A leucine wedged in sequence between an arginine and a proline marks one loop of the target, an RNA-binding protein from a Clostridiales bacterium.

Target sequence: MRTIEVGDVVRSTQGRDRGRCFFVLEADARRVTLADGKLRKLASPKRKNRRHVTFVLRPDCPVRDKVLQGRLPIDAEVRKSLAALLAAGDAEG

The binder is an antibody Fv, numbered sequentially along its heavy chain and along its light chain.

Starting sequences: VH: EVQLVQSGAEVKKPGSSVKVSCKASGGSFINSGFNWVRQAPGQGLEWMGGIVIILGKTNYAQKFQGRVTITADESTSTAYMELSSLRSEDTAVYFCARLLSSEDGDIGIWGQGTMVTVSS VL: QSVLTQPPSASGTPGLRVTISCSGSSSIIGRYSINWYQHLPGTAPKLLIHSNNIRPSGVPDRFSGSKSGTSASLAISGLQSEDEADYYCAAEHQLEVIMVFGGGTKLTVL

Here is the predicted structure of the unmutated complex.
Amino acid sequence: MRTIEVGDVVRSTQGRDRGRCFFVLEADARRVTLADGKLRKLASPKRKNRRHVTFVLRPDCPVRDKVLQGRLPIDAEVRKSLAALLAAGDAEG
Amino acid sequence: EVQLVQSGAEVKKPGSSVKVSCKASGGSFINSGFNWVRQAPGQGLEWMGGIVIILGKTNYAQKFQGRVTITADESTSTAYMELSSLRSEDTAVYFCARLLSSEDGDIGIWGQGTMVTVSS
Amino acid sequence: QSVLTQPPSASGTPGLRVTISCSGSSSIIGRYSINWYQHLPGTAPKLLIHSNNIRPSGVPDRFSGSKSGTSASLAISGLQSEDEADYYCAAEHQLEVIMVFGGGTKLTVL
Repeated sequence: MRTIEVGDVVRSTQGRDRGRCFFVLEADARRVTLADGKLRKLASPKRKNRRHVTFVLRPDCPVRDKVLQGRLPIDAEVRKSLAALLAAGDAEG
Repeated sequence: EVQLVQSGAEVKKPGSSVKVSCKASGGSFINSGFNWVRQAPGQGLEWMGGIVIILGKTNYAQKFQGRVTITADESTSTAYMELSSLRSEDTAVYFCARLLSSEDGDIGIWGQGTMVTVSS
Repeated sequence: QSVLTQPPSASGTPGLRVTISCSGSSSIIGRYSINWYQHLPGTAPKLLIHSNNIRPSGVPDRFSGSKSGTSASLAISGLQSEDEADYYCAAEHQLEVIMVFGGGTKLTVL
């Protein structure tokens, strides 16, 4: 089982977010801060216990690059990146 | 494209407060933020604090904690920095600088600076 | 919080290369984006490098940045007389809303 880090994509296993995927914006020893640019926008991200998420992938994408450098992405690019990473055909123009 | 225009120079007495404005034009105000940086005569650049609008988050350098307040008004696209209990050592040029944005072609946008002189 | 340390001065010969260092703790240099600014008195600082090594549009390619371990560097090749200025490194983390400047380096071109 892979340790979840900042910039990873994870899936929620608990609560009303169950089954949804998010980028990890921040992580400490016990918790992670999540956003998907849609249900959990950057203005109101969700803070969850680490044990309530599971690792999905460690993407090679501009959103992860920004977050790892301490830069703030925007909701639109987070939505587009998640859509592209998780399914073909969710293009936005 | 993106421009930051600051309020004009001010002369203040010790013990008073100053509020410097930084009006942004162009770009997305909600997806931005601002750093406030000053330079006293003969000194280097000094970060005072910053705000990230979309996060609703502010933070201040420890040196200025309790004396500085940074705010933003989305309706006017204006950021503010207020420094209270002024002393002569606060005489400086105060700059606002826009945080980096992934959607901007122009990065590193600074206001023109505001001279604040604190004298009796 | 750790202070970023720069040499107070540097000098270089026109046409040659100069490097300005910026050192700090691994918790700052390793976690934060390093930016470099050129500052001429009476003007606003000018961003030369952001995100450790990215040059914004309009900055000549003779300016470059790098980061390794507990140190960051600004290199200026093909040194020109107009490069004479103060140079600052800064560490920035936008999600934590933190920024810190180094003490600055006065570059003399001669």

Structures and outcomes alike are computed, not measured: each verdict reflects how a predictive model rates the interface. Each variant is compared with the parent, the best design so far.

## Variant 1: a ring in CDR-L3

The change is light p.Leu95Phe. The starting design has no reliable placement on the target, so the leucine has no assignable contacts. The modelled interface improves, and this variant becomes the parent. Phe95 rests against target Leu25, Val67, Gly70, Arg71 and Leu72, a largely nonpolar patch that probably suits a broad, flat ring.

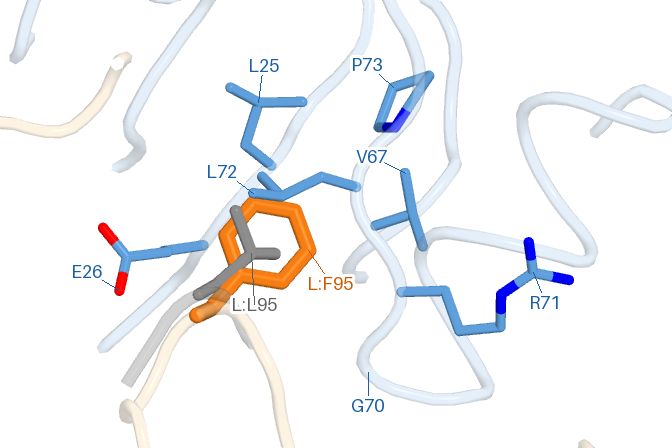
Light p.Leu95Phe near target Leu25, Val67 and Leu72, with the old side chain gray, the new one orange and the target blue. The close-ups each come from a single predicted structure, whose polar contacts are dashed; a bond that most other predictions lack is treated as absent in the text.

## Variant 2: two leucines

In heavy p.Ile54Leu / light p.Phe95Leu, the CDR-H2 isoleucine being replaced touches target Leu42 and Ala43, while the phenylalanine covers the patch just described. The variant underperforms badly in silico and cannot be placed with confidence. It differs from the starting design only at heavy 54, suggesting that leucine there cannot make up for the missing ring.

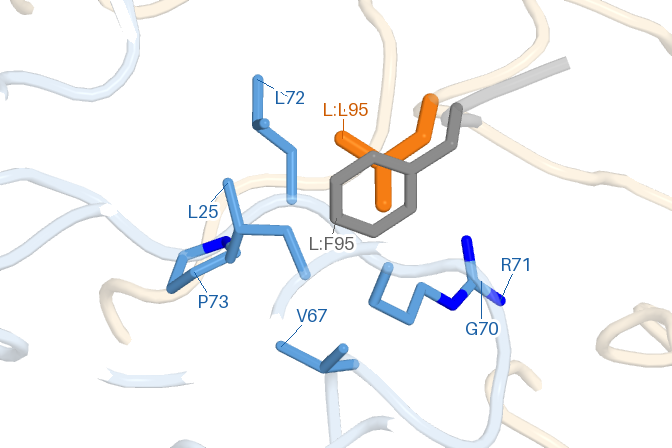
Light p.Phe95Leu beside target Leu25, Val67 and Leu72.

## Variant 3: two acids

Heavy p.Ile54Glu / light p.Phe95Asp puts negative charges at the same two mostly hydrophobic contacts. The calculation strongly disfavors the pair, and no dependable pose emerges. Stripping water from a carboxylate against nonpolar groups is costly, which could apply at either position.

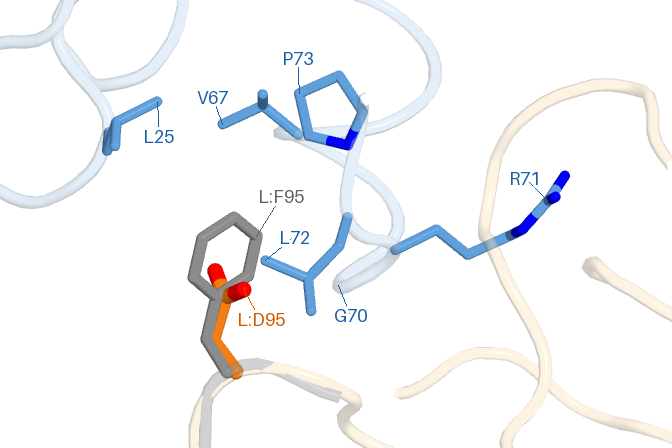
Light p.Phe95Asp laid onto the parent's pose, near target Leu25, Val67 and Leu72.

## Variant 4: an extra methyl in CDR-H2

Heavy p.Val52Ile enlarges a residue that only grazes target Leu72. The modelled interface deteriorates sharply, leaving the docking uncertain. So faint a contact does not explain the loss.

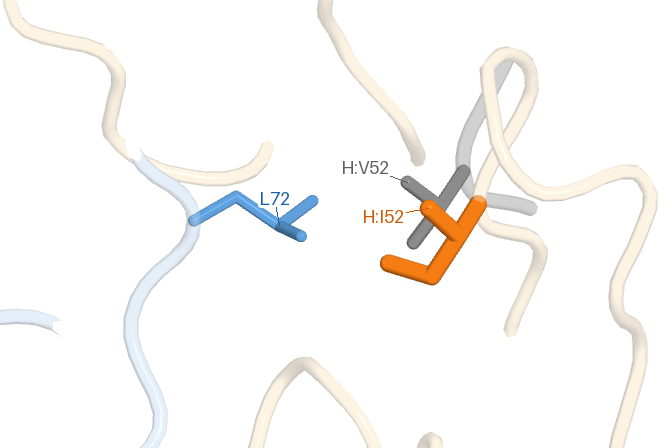
Heavy p.Val52Ile with target Leu72.

## Variant 5: two methionines

Heavy p.Asn31Met / light p.Phe95Met replaces a CDR-H1 residue lying against target Ile74, along with the CDR-L3 ring on the nonpolar patch. This variant underperforms in silico. Heavy Met31 still meets Ile74, but light Met95 retains only Val67, Gly70 and Leu72. Heavy Ser102 also loses a hydrogen bond to target Glu77, and light Gln94 its packing on Leu72. Thinner coverage of the patch may contribute, though the two changes cannot be separated.

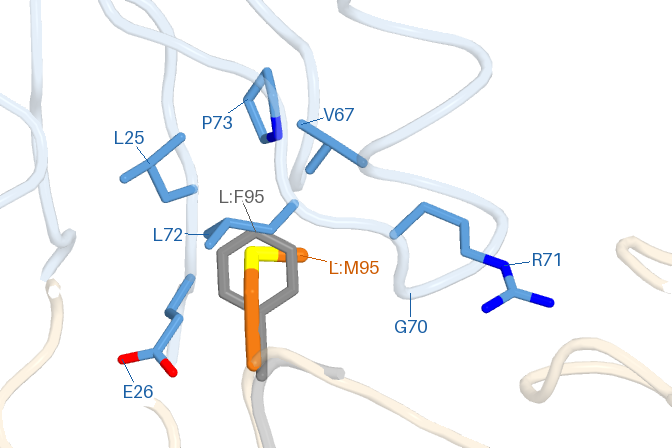
Light p.Phe95Met among target Leu25, Val67, Gly70 and Leu72.

## Variant 6: two serines

The changes are heavy p.Ser102Leu / light p.Ser51Lys. The first serine, in CDR-H3, hydrogen-bonds to target Lys66 and Glu77; the second, in CDR-L2, brushes Gln69 and Arg71. The calculation heavily disfavors the result and finds no convincing placement. Leucine cannot make those side-chain hydrogen bonds, and lysine brings positive charge toward Arg71, so either could be responsible.

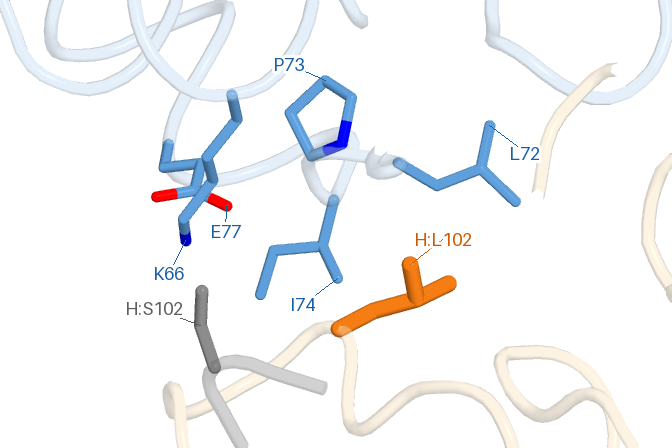
Heavy p.Ser102Leu laid onto the parent's pose, near target Lys66 and Glu77.

## Variant 7: an amide in CDR-L2

Light p.Ser51Asn alters only the serine at the edge of target Gln69 and Arg71. The modelled interface deteriorates, and the pose becomes unreliable. Both replacements tried here are larger than serine, so space may be limited.

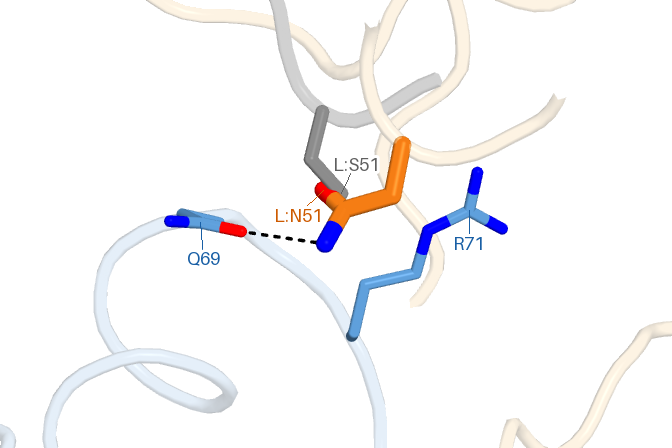
Light p.Ser51Asn beside target Gln69 and Arg71.

## Variant 8: a shorter side chain in CDR-L3

Light p.Gln94Ser shortens a residue that lies against target Arg71 and Leu72, hydrogen-bonds to the Leu72 backbone, and pairs its own backbone with that of Gly70. The variant is disfavored by the calculation, with no settled pose. Serine could keep the backbone pairing but probably lacks the reach for the other contacts.

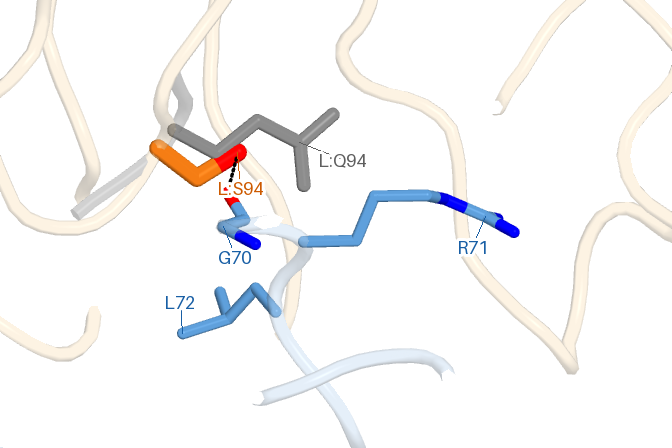
Light p.Gln94Ser with target Gly70, Arg71 and Leu72.

## Variant 9: an alanine and a charge reversal

Light p.Asn52Ala / p.Glu96Arg alters CDR-L2 and CDR-L3 residues that have no consistent contact with the target. The pair outperforms the parent in silico, and both changes are carried forward. Ala52 remains out of contact, while Arg96 just reaches target Glu26. Light Phe95 now also touches Glu26, and light Ser33 trades a hydrogen bond to the target Gln69 backbone for packing on Arg71. Replacing an acid with a base near Glu26 plausibly helps, but neither change is tested alone.

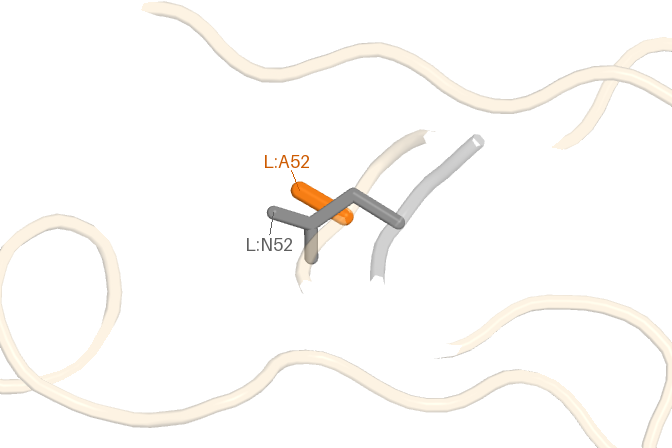
Light p.Asn52Ala, with no target residue close enough to be drawn.

## Variant 10: proline in CDR-H3

Heavy p.Glu103Pro replaces a glutamate resting on target Ile74. The modelled interface is essentially unchanged, and the parent stays. Proline touches Ile74 too, suggesting that this contact needs no charge.

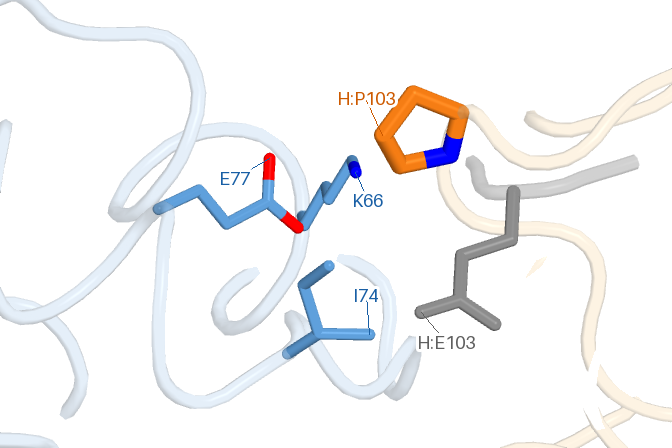
Heavy p.Glu103Pro near target Lys66, Ile74 and Glu77.

## Variant 11: leucine at light 95

Light p.Phe95Leu removes a ring that, in this parent, contacts target Leu25, Glu26 and Leu72. The calculation has no real preference, so phenylalanine is retained. Leucine reaches the same three residues. The ring's advantage in variant 1 apparently depends on context, and fades with light Ala52 and Arg96 present.

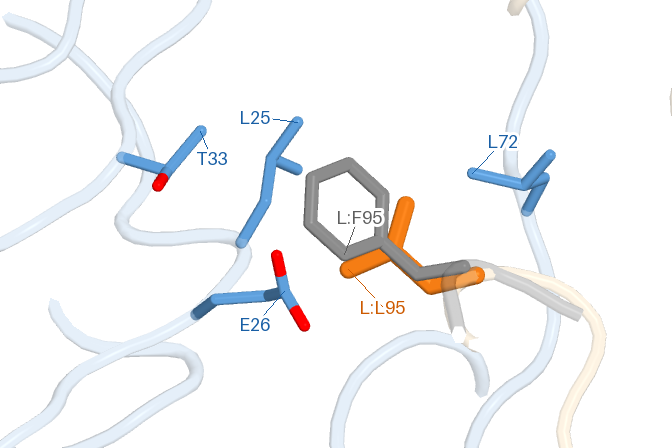
Light p.Phe95Leu beside target Leu25, Glu26 and Leu72.

## Variant 12: threonine in CDR-H2

Heavy p.Ile54Thr makes the residue against target Leu42 and Ala43 smaller and more polar. In silico the variant is about level with the parent, which is kept. Threonine touches target Leu72 instead, so the original contacts appear dispensable.

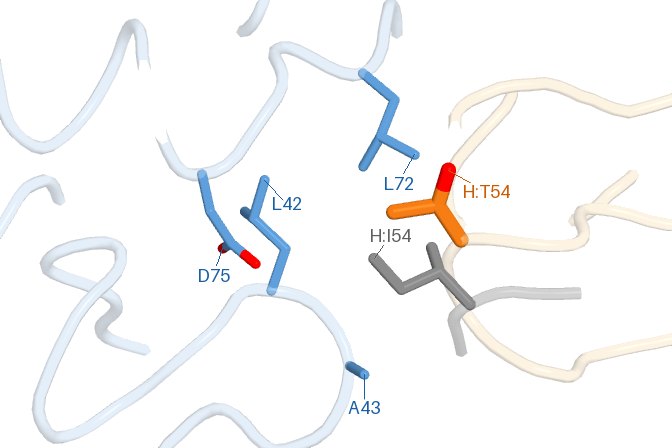
Heavy p.Ile54Thr near target Leu42, Ala43 and Leu72.

## Variant 13: arginine at light 93

Light p.His93Arg replaces a CDR-L3 histidine that leans on target Gly70. The modelled interface deteriorates markedly. Yet Arg93 keeps that contact and forms a salt bridge with target Glu26, while packing on target Arg71 passes from light Ser33 to heavy Leu100. These contacts do not account for the drop, and they show that a new salt bridge is no guarantee of a predicted gain.

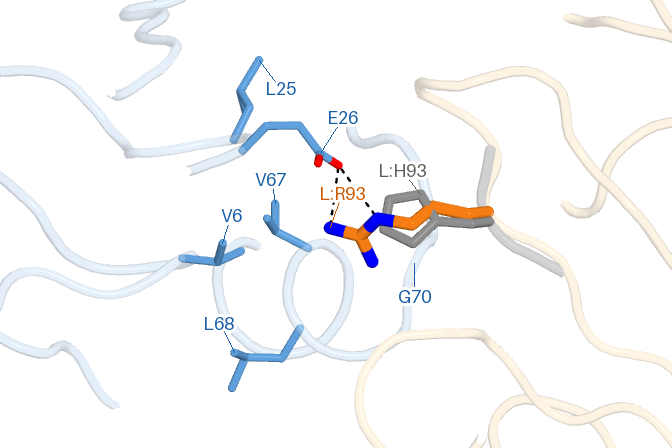
Light p.His93Arg with target Glu26 and Gly70.

## Variant 14: both heavy loops

Heavy p.Ile54Asn / p.Ser102Pro combines a change against target Leu42 and Ala43 with one at the serine bonded to Lys66 and Glu77. The combination underperforms in silico. Asn54 only skims Ala43, Pro102 hardly reaches Lys66 and Glu77, and heavy Glu103 leaves target Ile74. Since position 54 tolerates threonine, the lost serine bonds are the likelier cause, though this is not isolated.

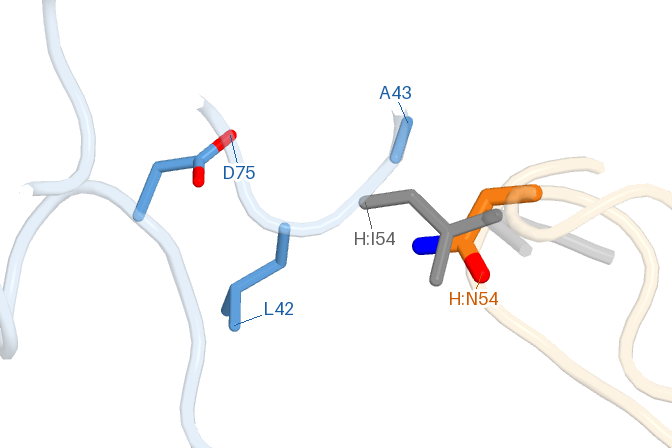
Heavy p.Ile54Asn near target Leu42 and Ala43.

## Variant 15: tyrosine at light 93

Light p.His93Tyr again replaces the histidine on target Gly70. The calculation favors this variant, making it the parent. Tyr93 keeps the Gly70 contact and both packs against and hydrogen-bonds to target Glu26. The gain comes even though heavy Ile54 leaves target Leu42 and Ala43, and light Arg96 approaches the like-charged target Arg47. A neutral ring with a hydroxyl seems to suit the space between Gly70 and Glu26 better than a flexible cation.

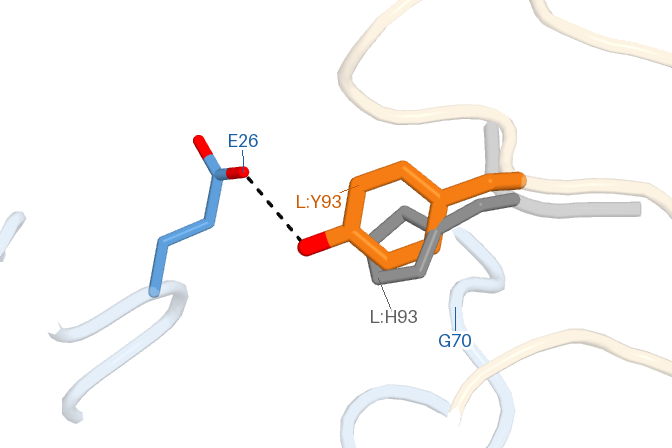
Light p.His93Tyr with target Glu26 and Gly70.

## Variant 16: both CDR-L3 rings

Light p.Tyr93Arg / p.Phe95Leu replaces the tyrosine on target Glu26 and Gly70 and the phenylalanine now spanning Leu25, Glu26, Val67 and Gly70 to Leu72. The variant underperforms by a wide margin in silico. Arg93 forms a salt bridge with Glu26 and bonds to the target Leu68 backbone; Leu95 keeps Glu26, Gly70 and Leu72 and adds a backbone bond to Gly70. Heavy Ile54 regains its old contacts, but light Arg31 loses its backbone bond to target Gly70, and light Ser51 and Lys67 let go of target Gln69. Variants 11 and 13 point toward the arginine, although they have a different parent.

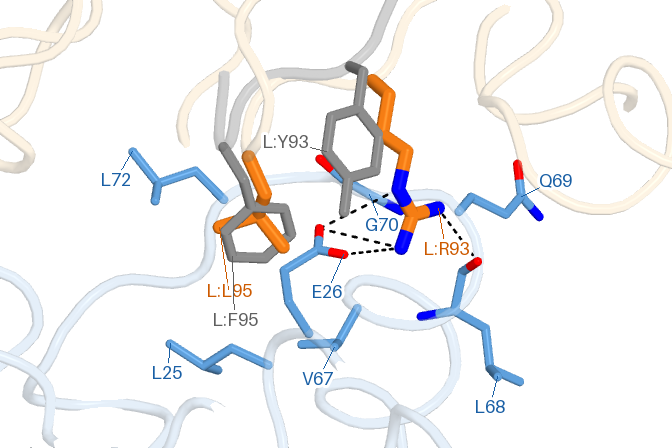
Light p.Tyr93Arg / p.Phe95Leu near target Leu25, Glu26, Gly70 and Leu72.

## Variant 17: tryptophan at light 95

Light p.Phe95Trp enlarges the ring on that same broad patch. The calculation strongly disfavors it. Tryptophan keeps target Leu25, Glu26 and Leu72, hydrogen-bonds to Glu26 and reaches Thr33 and Pro45, but gives up Val67, Gly70 and Arg71. Light Tyr93 also stops packing on Glu26. The indole is probably too bulky to sit where phenylalanine does.

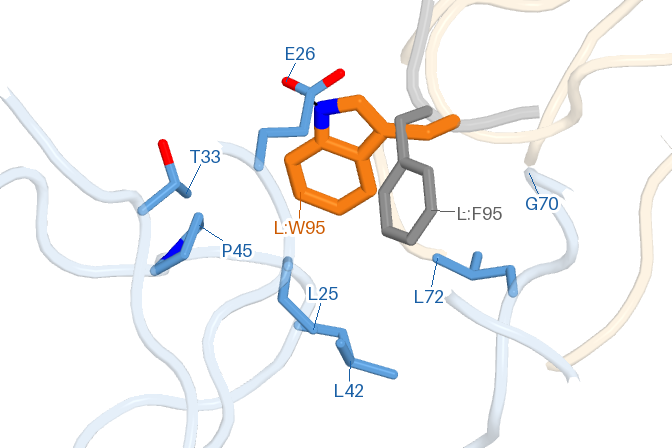
Light p.Phe95Trp among target Leu25, Glu26, Thr33, Pro45 and Leu72.

## Variant 18: asparagine and lysine

Heavy p.Leu100Asn / light p.Arg96Lys changes a CDR-H3 leucine that grazes target Arg71 and an arginine that now forms a salt bridge with target Glu26, near Arg47. The modelled interface deteriorates. Asn100 grazes Arg71 as before, but Lys96 only brushes Glu26, and light Tyr93 loses its packing there. Lysine may lack the reach and geometry of the guanidinium group, though the heavy change could also contribute.

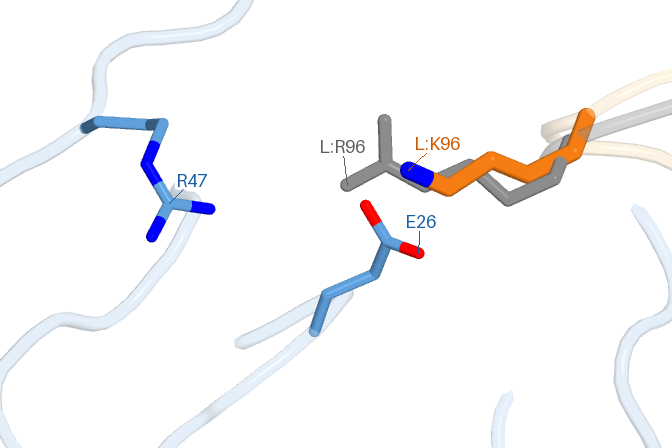
Light p.Arg96Lys with target Glu26 and Arg47.

## The resulting design

The best design overall is variant 15, carrying light p.Asn52Ala / p.His93Tyr / p.Leu95Phe / p.Glu96Arg and the original heavy chain. It far outperforms the start in silico and has a confidently predicted interface, although actual binding is unknown.

Final sequences: VH: EVQLVQSGAEVKKPGSSVKVSCKASGGSFINSGFNWVRQAPGQGLEWMGGIVIILGKTNYAQKFQGRVTITADESTSTAYMELSSLRSEDTAVYFCARLLSSEDGDIGIWGQGTMVTVSS VL: QSVLTQPPSASGTPGLRVTISCSGSSSIIGRYSINWYQHLPGTAPKLLIHSANIRPSGVPDRFSGSKSGTSASLAISGLQSEDEADYYCAAEYQFRVIMVFGGGTKLTVL

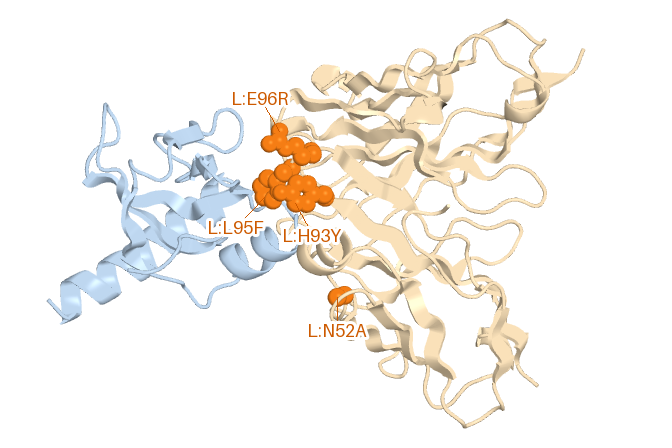
The final complex, with the target pale blue, the binder pale orange and the side chains that differ from the start as orange spheres.

The predictions favor a binder that grips the target from Gln69 to Leu72 and reaches across to Leu25 and Glu26, chiefly through CDR-L3. They prefer tyrosine at light 93, a long polar glutamine at 94 and a medium-sized hydrophobe at 95, where phenylalanine is the most dependable and leucine matches it in one background. Arginine at light 96 pairs with target Glu26, though its benefit is never isolated.

Around this core, light Arg31 and Ser33 bond to the target backbone, light Lys67 bonds to target Gln69, and light His50, light Ser51 and heavy Asp106 engage target Arg71. Heavy Leu55 covers target Leu72, and heavy Asn31 and Glu103 touch Ile74. The calculations support keeping small serines at light 51 and at heavy 102, where the latter bridges target Lys66 and Glu77, while they tolerate threonine at heavy 54 and proline at heavy 103. They argue against arginine at light 93, serine at light 94, tryptophan at light 95, isoleucine at heavy 52, and a pair of acids at heavy 54 and light 95.